Engineer: How does an antibody grip a surface where long, charged arginine and lysine side chains lie among valines, prolines and exposed backbone? This site belongs to a cupin domain-containing protein from a Chloroflexota bacterium.

Target: MSAETFMRVTNRADKPLADLVPGVRRAIFFDAAEGSAQLSFGAVEIDPGREIPVHRHRIGDRYVEEGFFVVDGEGEVRVGEQSSPIRAGSFCVMSPADGFHSIRNTGSKALKFVMCFAGTGVQMERKT

Starting Fv: VH: DVQLQESGPSLVKPSQTLSLTCSVTGDIDPDDYYSWIRKFPGNRLEYMGFVLDKDNPYYNPSLKSRISITRDTSKNQYYLDLNSVTTEDTATYYCANDNFDYWGQGTLVTVSA VL: DIVLTQSPATLSVTPGNSVSLSCRASQSVSNDLHWYQQKSHESPRLLIKYATTLMSGIPSRFSGSGSGTDFTLSINSVETEDFGMYFCQQTYALPYTFGGGTKLEIK

This is the structural model for those sequences.
């Protein structure tokens, strides 16, 4: 299968964020359904004191790393037993790809970030 | 692996509160949460909600004023209360884990005068 | 709420033939679309997770495809044990929702 050359611009306001879990909303802007072959992009907002529960990402039988950039707010990212604060302007990659991670809002306003994966059809795998 | 089992009354009168328990055994992770789902006569499934911890429930807006979901972490039990029931609440009630790969056997609750 | 529309409502098939079941979402659910089988007097059984991932213990004659709004469950060479109800479910957004189901029955 070959893909034609294209460019697509989608503004954040063009897709409403939807509830992932209480206090966490997200939208996927580019994935296979939008014609992306190698990337997926999304946006996430987390309310104060809320978090994305422990999870990791896979495509089929392989794990993929997540990268994100914090647009606004402050929080904490945890990978396994290690953690780091994040704030507006922070770039983060969570490695190794098969490591479980979580992201928590430690501030008083919404934690907003853009996330990206190298691949399409990314699945969230919750720790159980 | 986990095992889930629903329990509670099979018959409830209109205007009363329907109360069910989901008991969870096996490899339980404290960070897991469990959902309530019901299946109406005619095969329509409705997601009802879950609770992450005692202060963080999610309820389907269609049920918001009538539903309460709570948990007892020491017993690994999850409780569904649905108040002011009508015959329209007659359904088989299930609990399931957060990945929906484990379901209880379901319990039929009939609401009848 | 995201509405999932399954078609057809009933699908009659002779064992040995192949079928495809459709699930269409009212808005994109990315790949957060899952397929269940439910036989009479049983709990739903998860077949396919995330549109395409076959669950352990599910026969390889089952497969899933699609992303965004259009999803398909395919069953190659239907066996008598496959008759029953099939539901799709989205977990992209709360409240999670289910399709109305497709009844697979013997022709």
């Amino acid at each position: 299968m070959s893909a034609e050359t294209f460019m697509r611009v989608t503004n954040r306001a063009d897709k409403p964020l939807a509830d992932l879990v209480p206090g966490v909303r997200r939208a996927i802007f580019f994935d296979a359904a939008e014609g992306s072959a190698q990337l997926s992009f999304g946006a996430v907002e987390i309310d104060p004191g809320r978090e994305i529960p422990v999870h990791r990402h896979r495509i089929g039988d392989r794990y993929v790393e997540e990268g994100f950039f914090v647009v606004d707010g402050e929080g904490e990212v945890r990978v396994g037993e290690q953690s780091s604060p994040i704030r507006a302007g922070s770039f983060c990659v969570m490695s190794p790809a098969d490591g479980f991670h979580s992201i928590r809002n430690t501030g008083s306003k919404a934690l907003k970030f853009v996330m990206c994966f190298a691949g399409t059809g990314v699945q969230m795998e919750r720790k159980t | 692996d986990v095992q889930l089992q629903e329990s509670g009354p099979s018959l409830v009168k209109p205007s009363q509160t329907l109360s069910l328990t989901c008991s969870v055994t096996g490899d339980i992770d404290p960070d897991d949460y469990y959902s309530w789902i019901r299946k109406f006569p005619g095969n329509r499934l409705e997601y009802m909600g879950f609770v992450l911890d005692k202060d963080n429930p999610y309820y389907n807006p269609s049920l918001k004023s009538r539903i309460s979901i709570t948990r007892d972490t020491s017993k690994n039990q999850y409780y569904l209360d649905l108040n002011s029931v009508t015959t329209e609440d007659t359904a088989t009630y299930y609990c399931a884990n957060d990945n929906f790969d484990y379901w209880g056997q379901g319990t039929l609750v009939t609401v009848s005068a | 709420d995201i509405v999932l529309t399954q078609s057809p409502a009933t699908l009659s098939v002779t064992p040995g033939n192949s079928v495809s079941l459709s699930c269409r979402a009212s808005q994109s659910v990315s790949n957060d679309l899952h397929w269940y089988q439910q036989k009479s007097h049983e709990s739903p059984r998860l077949l396919i997770k995330y549109a395409t991932t076959l669950m352990s213990g599910i026969p390889s004659r089952f497969s899933g495809s699609g992303s965004g709004t259009d999803f398909t469950l395919s069953i190659n060479s239907v066996e008598t044990e496959d008759f029953g109800m099939y539901f799709c479910q989205q977990t992209y957004a709360l409240p999670y929702t289910f399709g109305g189901g497709t009844k697979l029955e013997i022709k």

Analyst: It has to repay the cost of stripping water from polar groups while fitting the nonpolar ones. Every structure and outcome here is computed, not measured. H: and L: mark the antibody's heavy and light chains, target residues have no prefix, and numbering runs sequentially along each chain.

Engineer: What does L:Tyr92Glu do in CDR-L3?

Analyst: The tyrosine lies against Ala18 and Arg26, and hydrogen-bonds to Arg26 through its backbone and to the backbone of Ile28. The variant scores far below the starting sequence and has no reliable pose. Glutamate probably cannot replace the ring's packing, despite the nearby positive charge.

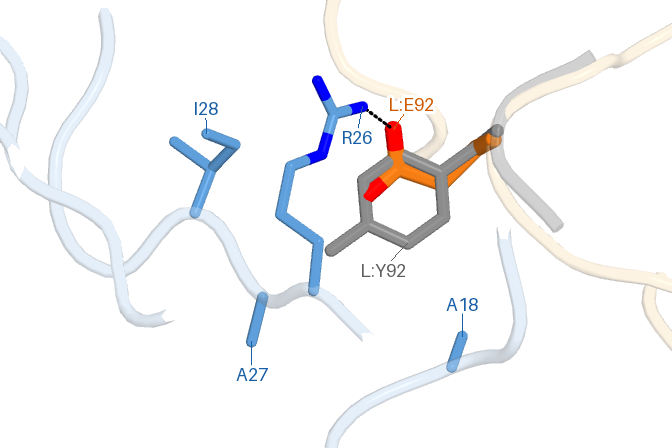
L:Tyr92Glu near Ala18, Arg26 and Ile28, with the old side chain gray, the new one orange and target residues blue. Dashes in these pictures mark polar contacts in a single prediction; the discussion ignores those that don't recur across predictions.

Engineer: And L:Tyr50Asn in CDR-L2?

Analyst: This tyrosine covers Gln123 and Met124 and hydrogen-bonds to the Met124 backbone. The mutation is predicted to be deleterious. Its geometry is uncertain, but asparagine may be too short for either job.

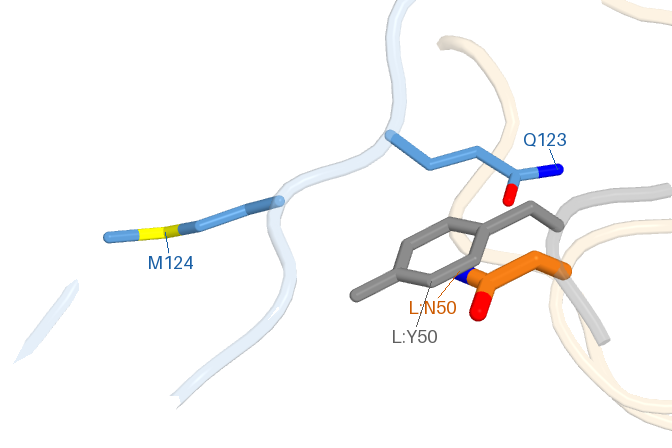
L:Tyr50Asn beside Gln123 and Met124.

Engineer: L:Ala93 only grazes Ala18 and Asp19. What about L:Ala93Leu?

Analyst: It is predicted to destabilize the complex greatly. No dependable pose emerges, though leucine plausibly crowds the target strand.

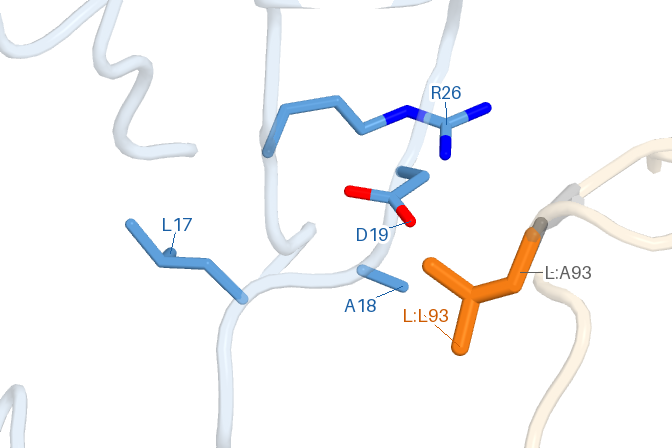
L:Ala93Leu overlaid on the parent pose near Ala18 and Asp19.

Engineer: L:Asp32Ser changes a CDR-L1 residue that forms a salt bridge with Arg26. What follows?

Analyst: It is predicted to be beneficial, and this variant becomes the parent sequence. Serine hardly reaches Arg26, while H:Asn99 gains packing against Arg126. Perhaps the bridge does not repay the cost of desolvating aspartate.

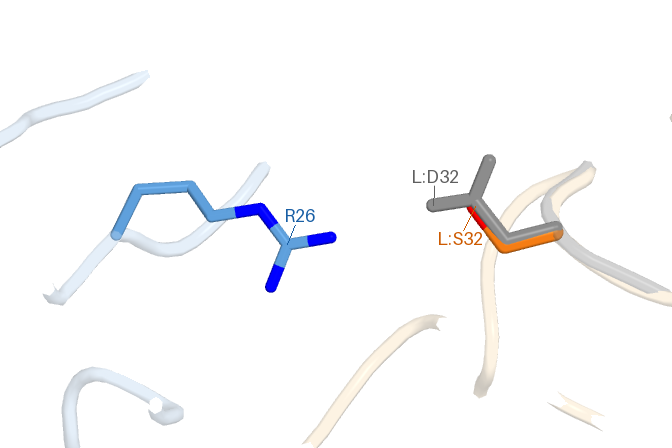
L:Asp32Ser beside Arg26.

Engineer: How about L:Leu94Met?

Analyst: Leucine shares a backbone-to-backbone hydrogen bond with Asp19 and nestles against Asp19, Leu20 and Val21. The variant scores far below the parent sequence and cannot be placed confidently. This spot may prefer a branched side chain to a long, flexible one.

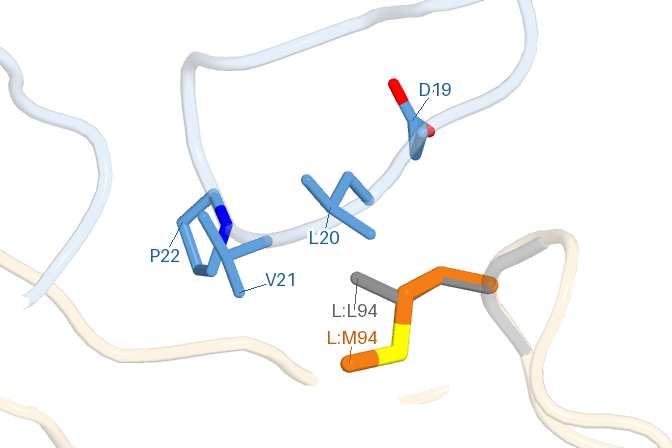
L:Leu94Met alongside Asp19, Leu20, Val21 and Pro22.

Engineer: In CDR-H1, H:Tyr33 hydrogen-bonds to Arg126. What does H:Tyr33Phe do?

Analyst: It is predicted to be neutral, so tyrosine stays. Phenylalanine rests against Arg126, suggesting that the ring can serve without its hydroxyl.

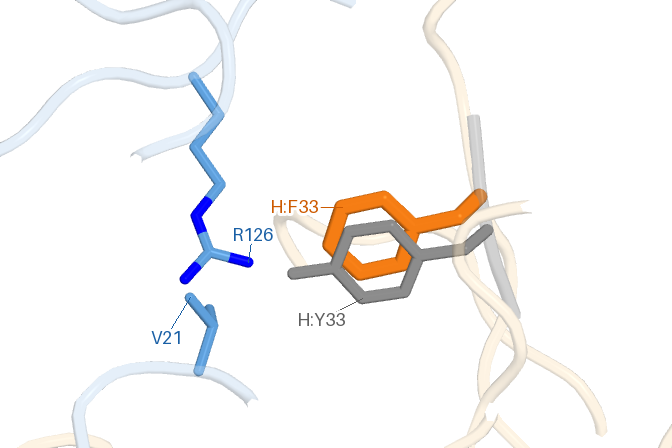
H:Tyr33Phe with Val21 and Arg126.

Engineer: And H:Pro57Ile/H:Asn99Tyr?

Analyst: The CDR-H2 proline skims Pro22, and the CDR-H3 asparagine leans on Arg126. The pair is predicted to destabilize the complex. Isoleucine remains marginal, and tyrosine contacts Arg126 and hydrogen-bonds to its backbone, but L:Tyr50 loses its packing against Met124. That loss may outweigh the added bond.

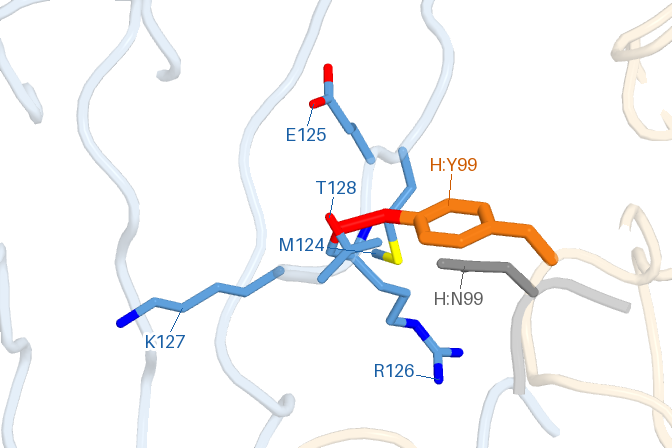
H:Asn99Tyr, from the paired variant, near Met124, Arg126 and Thr128.

Engineer: What if H:Asn99Tyr alone alters that Arg126 contact?

Analyst: It is predicted to be strongly deleterious, with no trustworthy pose. The position seems to tolerate bulk poorly. H:Pro57Ile apparently softens the penalty, though the contacts do not explain how.

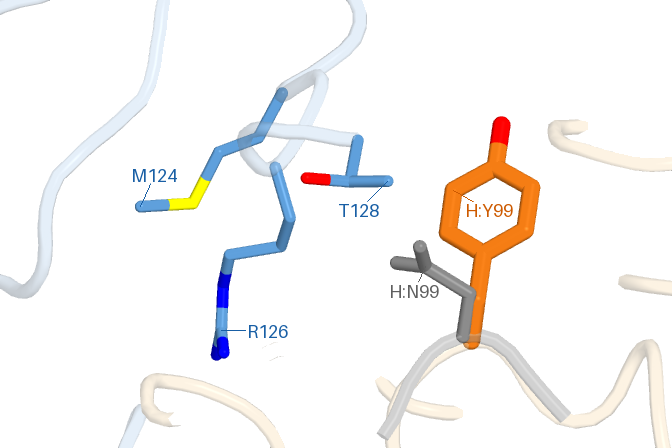
H:Asn99Tyr with Met124, Arg126 and Thr128.

Engineer: L:Ser30 brushes Ile28 and Asp31. How does L:Ser30Arg fare?

Analyst: It scores far below the parent sequence. Arginine could in principle pair with Asp31, but no reliable structure supports that, and its size may be the obstacle.

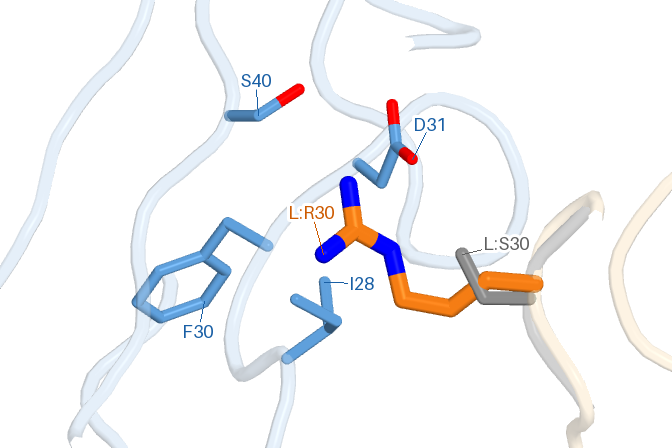
L:Ser30Arg overlaid on the parent pose near Ile28 and Asp31.

Engineer: Back at the leucine against Asp19, Leu20 and Val21, what about L:Leu94Ile?

Analyst: It scores about level with the parent sequence and is not carried forward. Isoleucine keeps the backbone bond and touches Asp19, Val21 and Pro22, while L:Tyr96 gains a hydrogen bond to the Leu20 backbone. This fits a preference for branching.

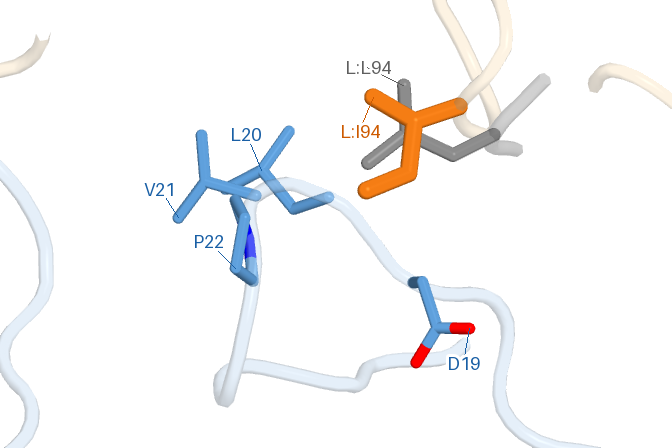
L:Leu94Ile alongside Asp19, Leu20, Val21 and Pro22.

Engineer: What happens with H:Tyr58Trp/L:Ser30Tyr?

Analyst: H:Tyr58 sits against Pro22, and L:Ser30 lightly meets Ile28 and Asp31. The pair is predicted to destabilize the complex severely, leaving the pose unresolved. Both mutations add bulk, and either could be responsible.

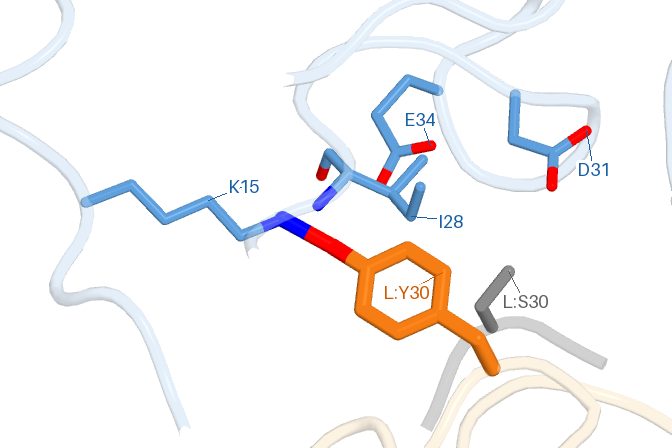
L:Ser30Tyr among Lys15, Ile28, Asp31 and Glu34.

Engineer: And H:Asp55Glu/H:Asn99Arg?

Analyst: The aspartate just reaches Arg50, while the asparagine contacts Arg126. This variant scores far below the parent sequence and lacks a credible pose. Arginine beside Arg126 could bring repulsion and crowding, but its effect is not isolated.

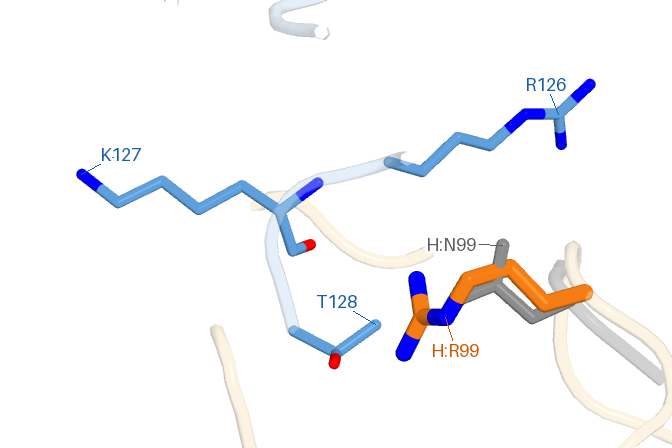
H:Asn99Arg overlaid on the parent pose near Arg126, Lys127 and Thr128.

Engineer: H:Asp32 makes glancing contact with Lys127. What does H:Asp32Ile do?

Analyst: It is predicted to stabilize the complex and joins the parent sequence. Isoleucine packs against Lys127 and Thr128, while neighboring H:Asp31 gains contact with Val54 and a salt bridge to Lys127. The likely lesson is that lysine offers both a hydrocarbon stem and a charged tip, which different residues can serve.

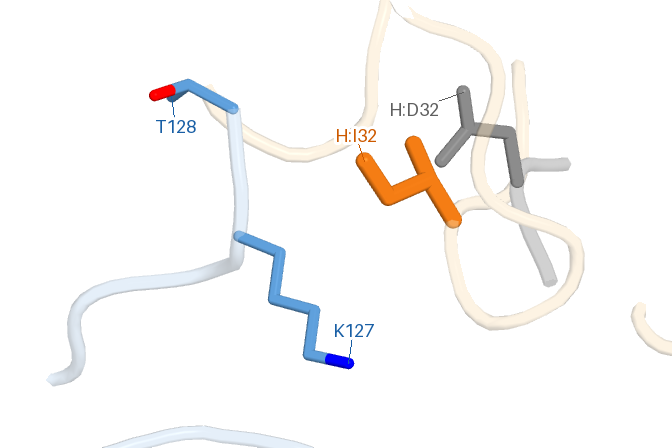
H:Asp32Ile beside Lys127 and Thr128.

Engineer: How about H:Asp31Asn/H:Tyr33Arg?

Analyst: The aspartate holds those Val54 and Lys127 contacts, and the tyrosine now only grazes Val21, Pro53 and Arg126. The pair is predicted to be strongly deleterious, and its contacts are uncertain. Removing a negative charge while adding a positive one probably suits this basic patch poorly.

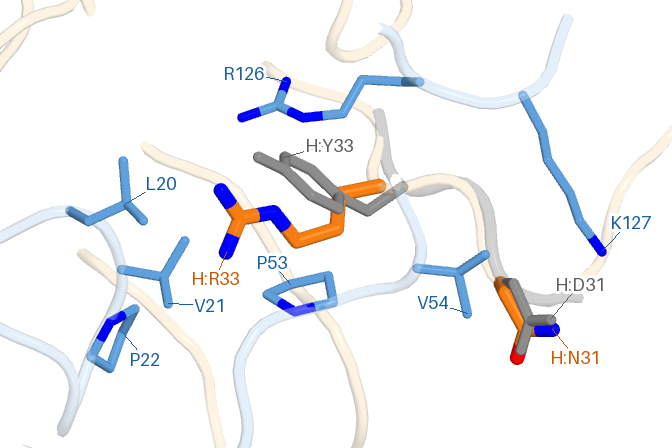
H:Asp31Asn/H:Tyr33Arg overlaid on the parent pose near Pro53, Val54, Arg126 and Lys127.

Engineer: And L:Lys49Asn/L:Leu94Ile?

Analyst: The framework lysine scarcely meets Gln123, while the leucine bonds to the Asp19 backbone and lies along Asp19, Leu20 and Val21. The variant scores above the parent sequence and replaces it. Asparagine makes no consistent target contact, and isoleucine keeps the backbone bond while touching Asp19, Val21 and Pro22. H:Asp31 gains a salt bridge to Arg78, and L:Tyr92 loses its bond to Ile28. Shedding positive charge may help, since L:Leu94Ile alone is neutral in an earlier background, but L:Lys49Asn is not seen separately.

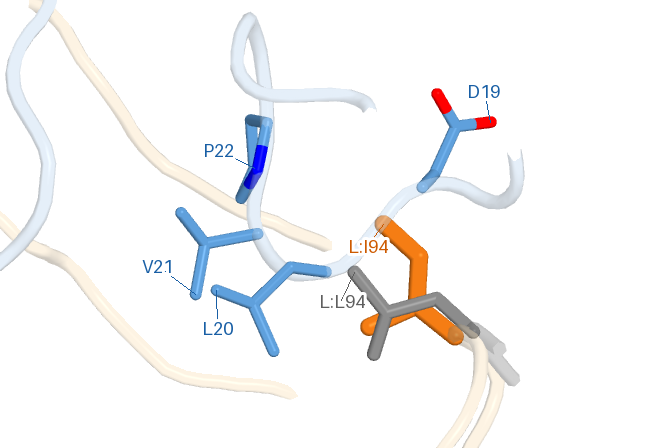
L:Leu94Ile, from the paired variant, with Asp19, Leu20, Val21 and Pro22.

Engineer: What does restoring two aspartates with H:Ile32Asp/L:Ser32Asp do?

Analyst: The isoleucine rests on Lys127 and Thr128, and the serine now has no lasting target contact. The reversal is predicted to be deleterious and is not kept. The Arg26 salt bridge returns, but H:Asp32 only skims Lys127 and Thr128. Salt bridges from H:Asp31 to Lys127 and H:Asp98 to Arg126 disappear, as does the hydrogen bond from H:Asn99 to the Lys127 backbone. The hold on this tail seems to matter more than the recovered bridge.

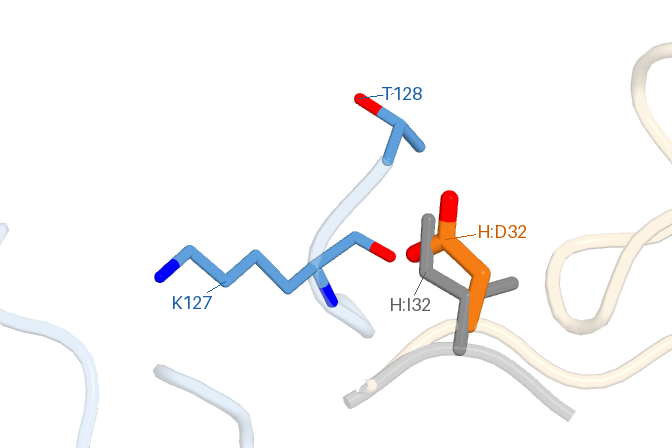
H:Ile32Asp beside Lys127 and Thr128.

Engineer: Which design is best overall?

Analyst: The one carrying H:Asp32Ile/L:Asp32Ser/L:Lys49Asn/L:Leu94Ile. It scores far above the start, with moderate confidence in its predicted interface.

Its sequence is: VH: DVQLQESGPSLVKPSQTLSLTCSVTGDIDPDIYYSWIRKFPGNRLEYMGFVLDKDNPYYNPSLKSRISITRDTSKNQYYLDLNSVTTEDTATYYCANDNFDYWGQGTLVTVSA VL: DIVLTQSPATLSVTPGNSVSLSCRASQSVSNSLHWYQQKSHESPRLLINYATTLMSGIPSRFSGSGSGTDFTLSINSVETEDFGMYFCQQTYAIPYTFGGGTKLEIK

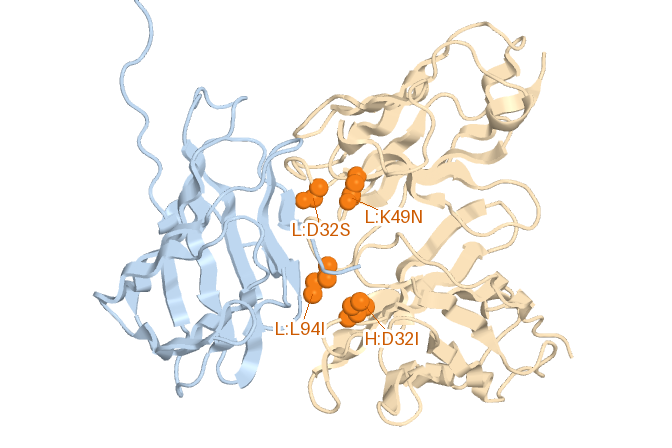
The final complex, with the target pale blue, the binder pale orange and side chains that differ from the start as orange spheres.

Engineer: So what does this target want from a binder?

Analyst: The predictions favor acidic residues around its basic tail: H:Asp29 and H:Asp31 at Lys127, H:Asp31 also at Arg78, and H:Asp98 at Arg126. Alongside them, they favor nonpolar H:Ile32, compact, polar H:Asn99 and an aromatic ring at H:33.

Elsewhere, the modelled interface rests on L:Tyr92 against Ala18 and Arg26, L:Tyr50 against Gln123 and Met124, and H:Phe50 and H:Tyr58 against Pro22. Leucine or isoleucine suits L:94, whose backbone pairs with Asp19, and serine is preferred to aspartate at L:32.

The predictions argue against bulk at L:30, L:93 and H:99, methionine at L:94, trading L:Tyr50 or L:Tyr92 for smaller polar residues, and probably added positive charge near the tail. They favor a new salt bridge or hydrogen bond only when the surrounding contacts survive it.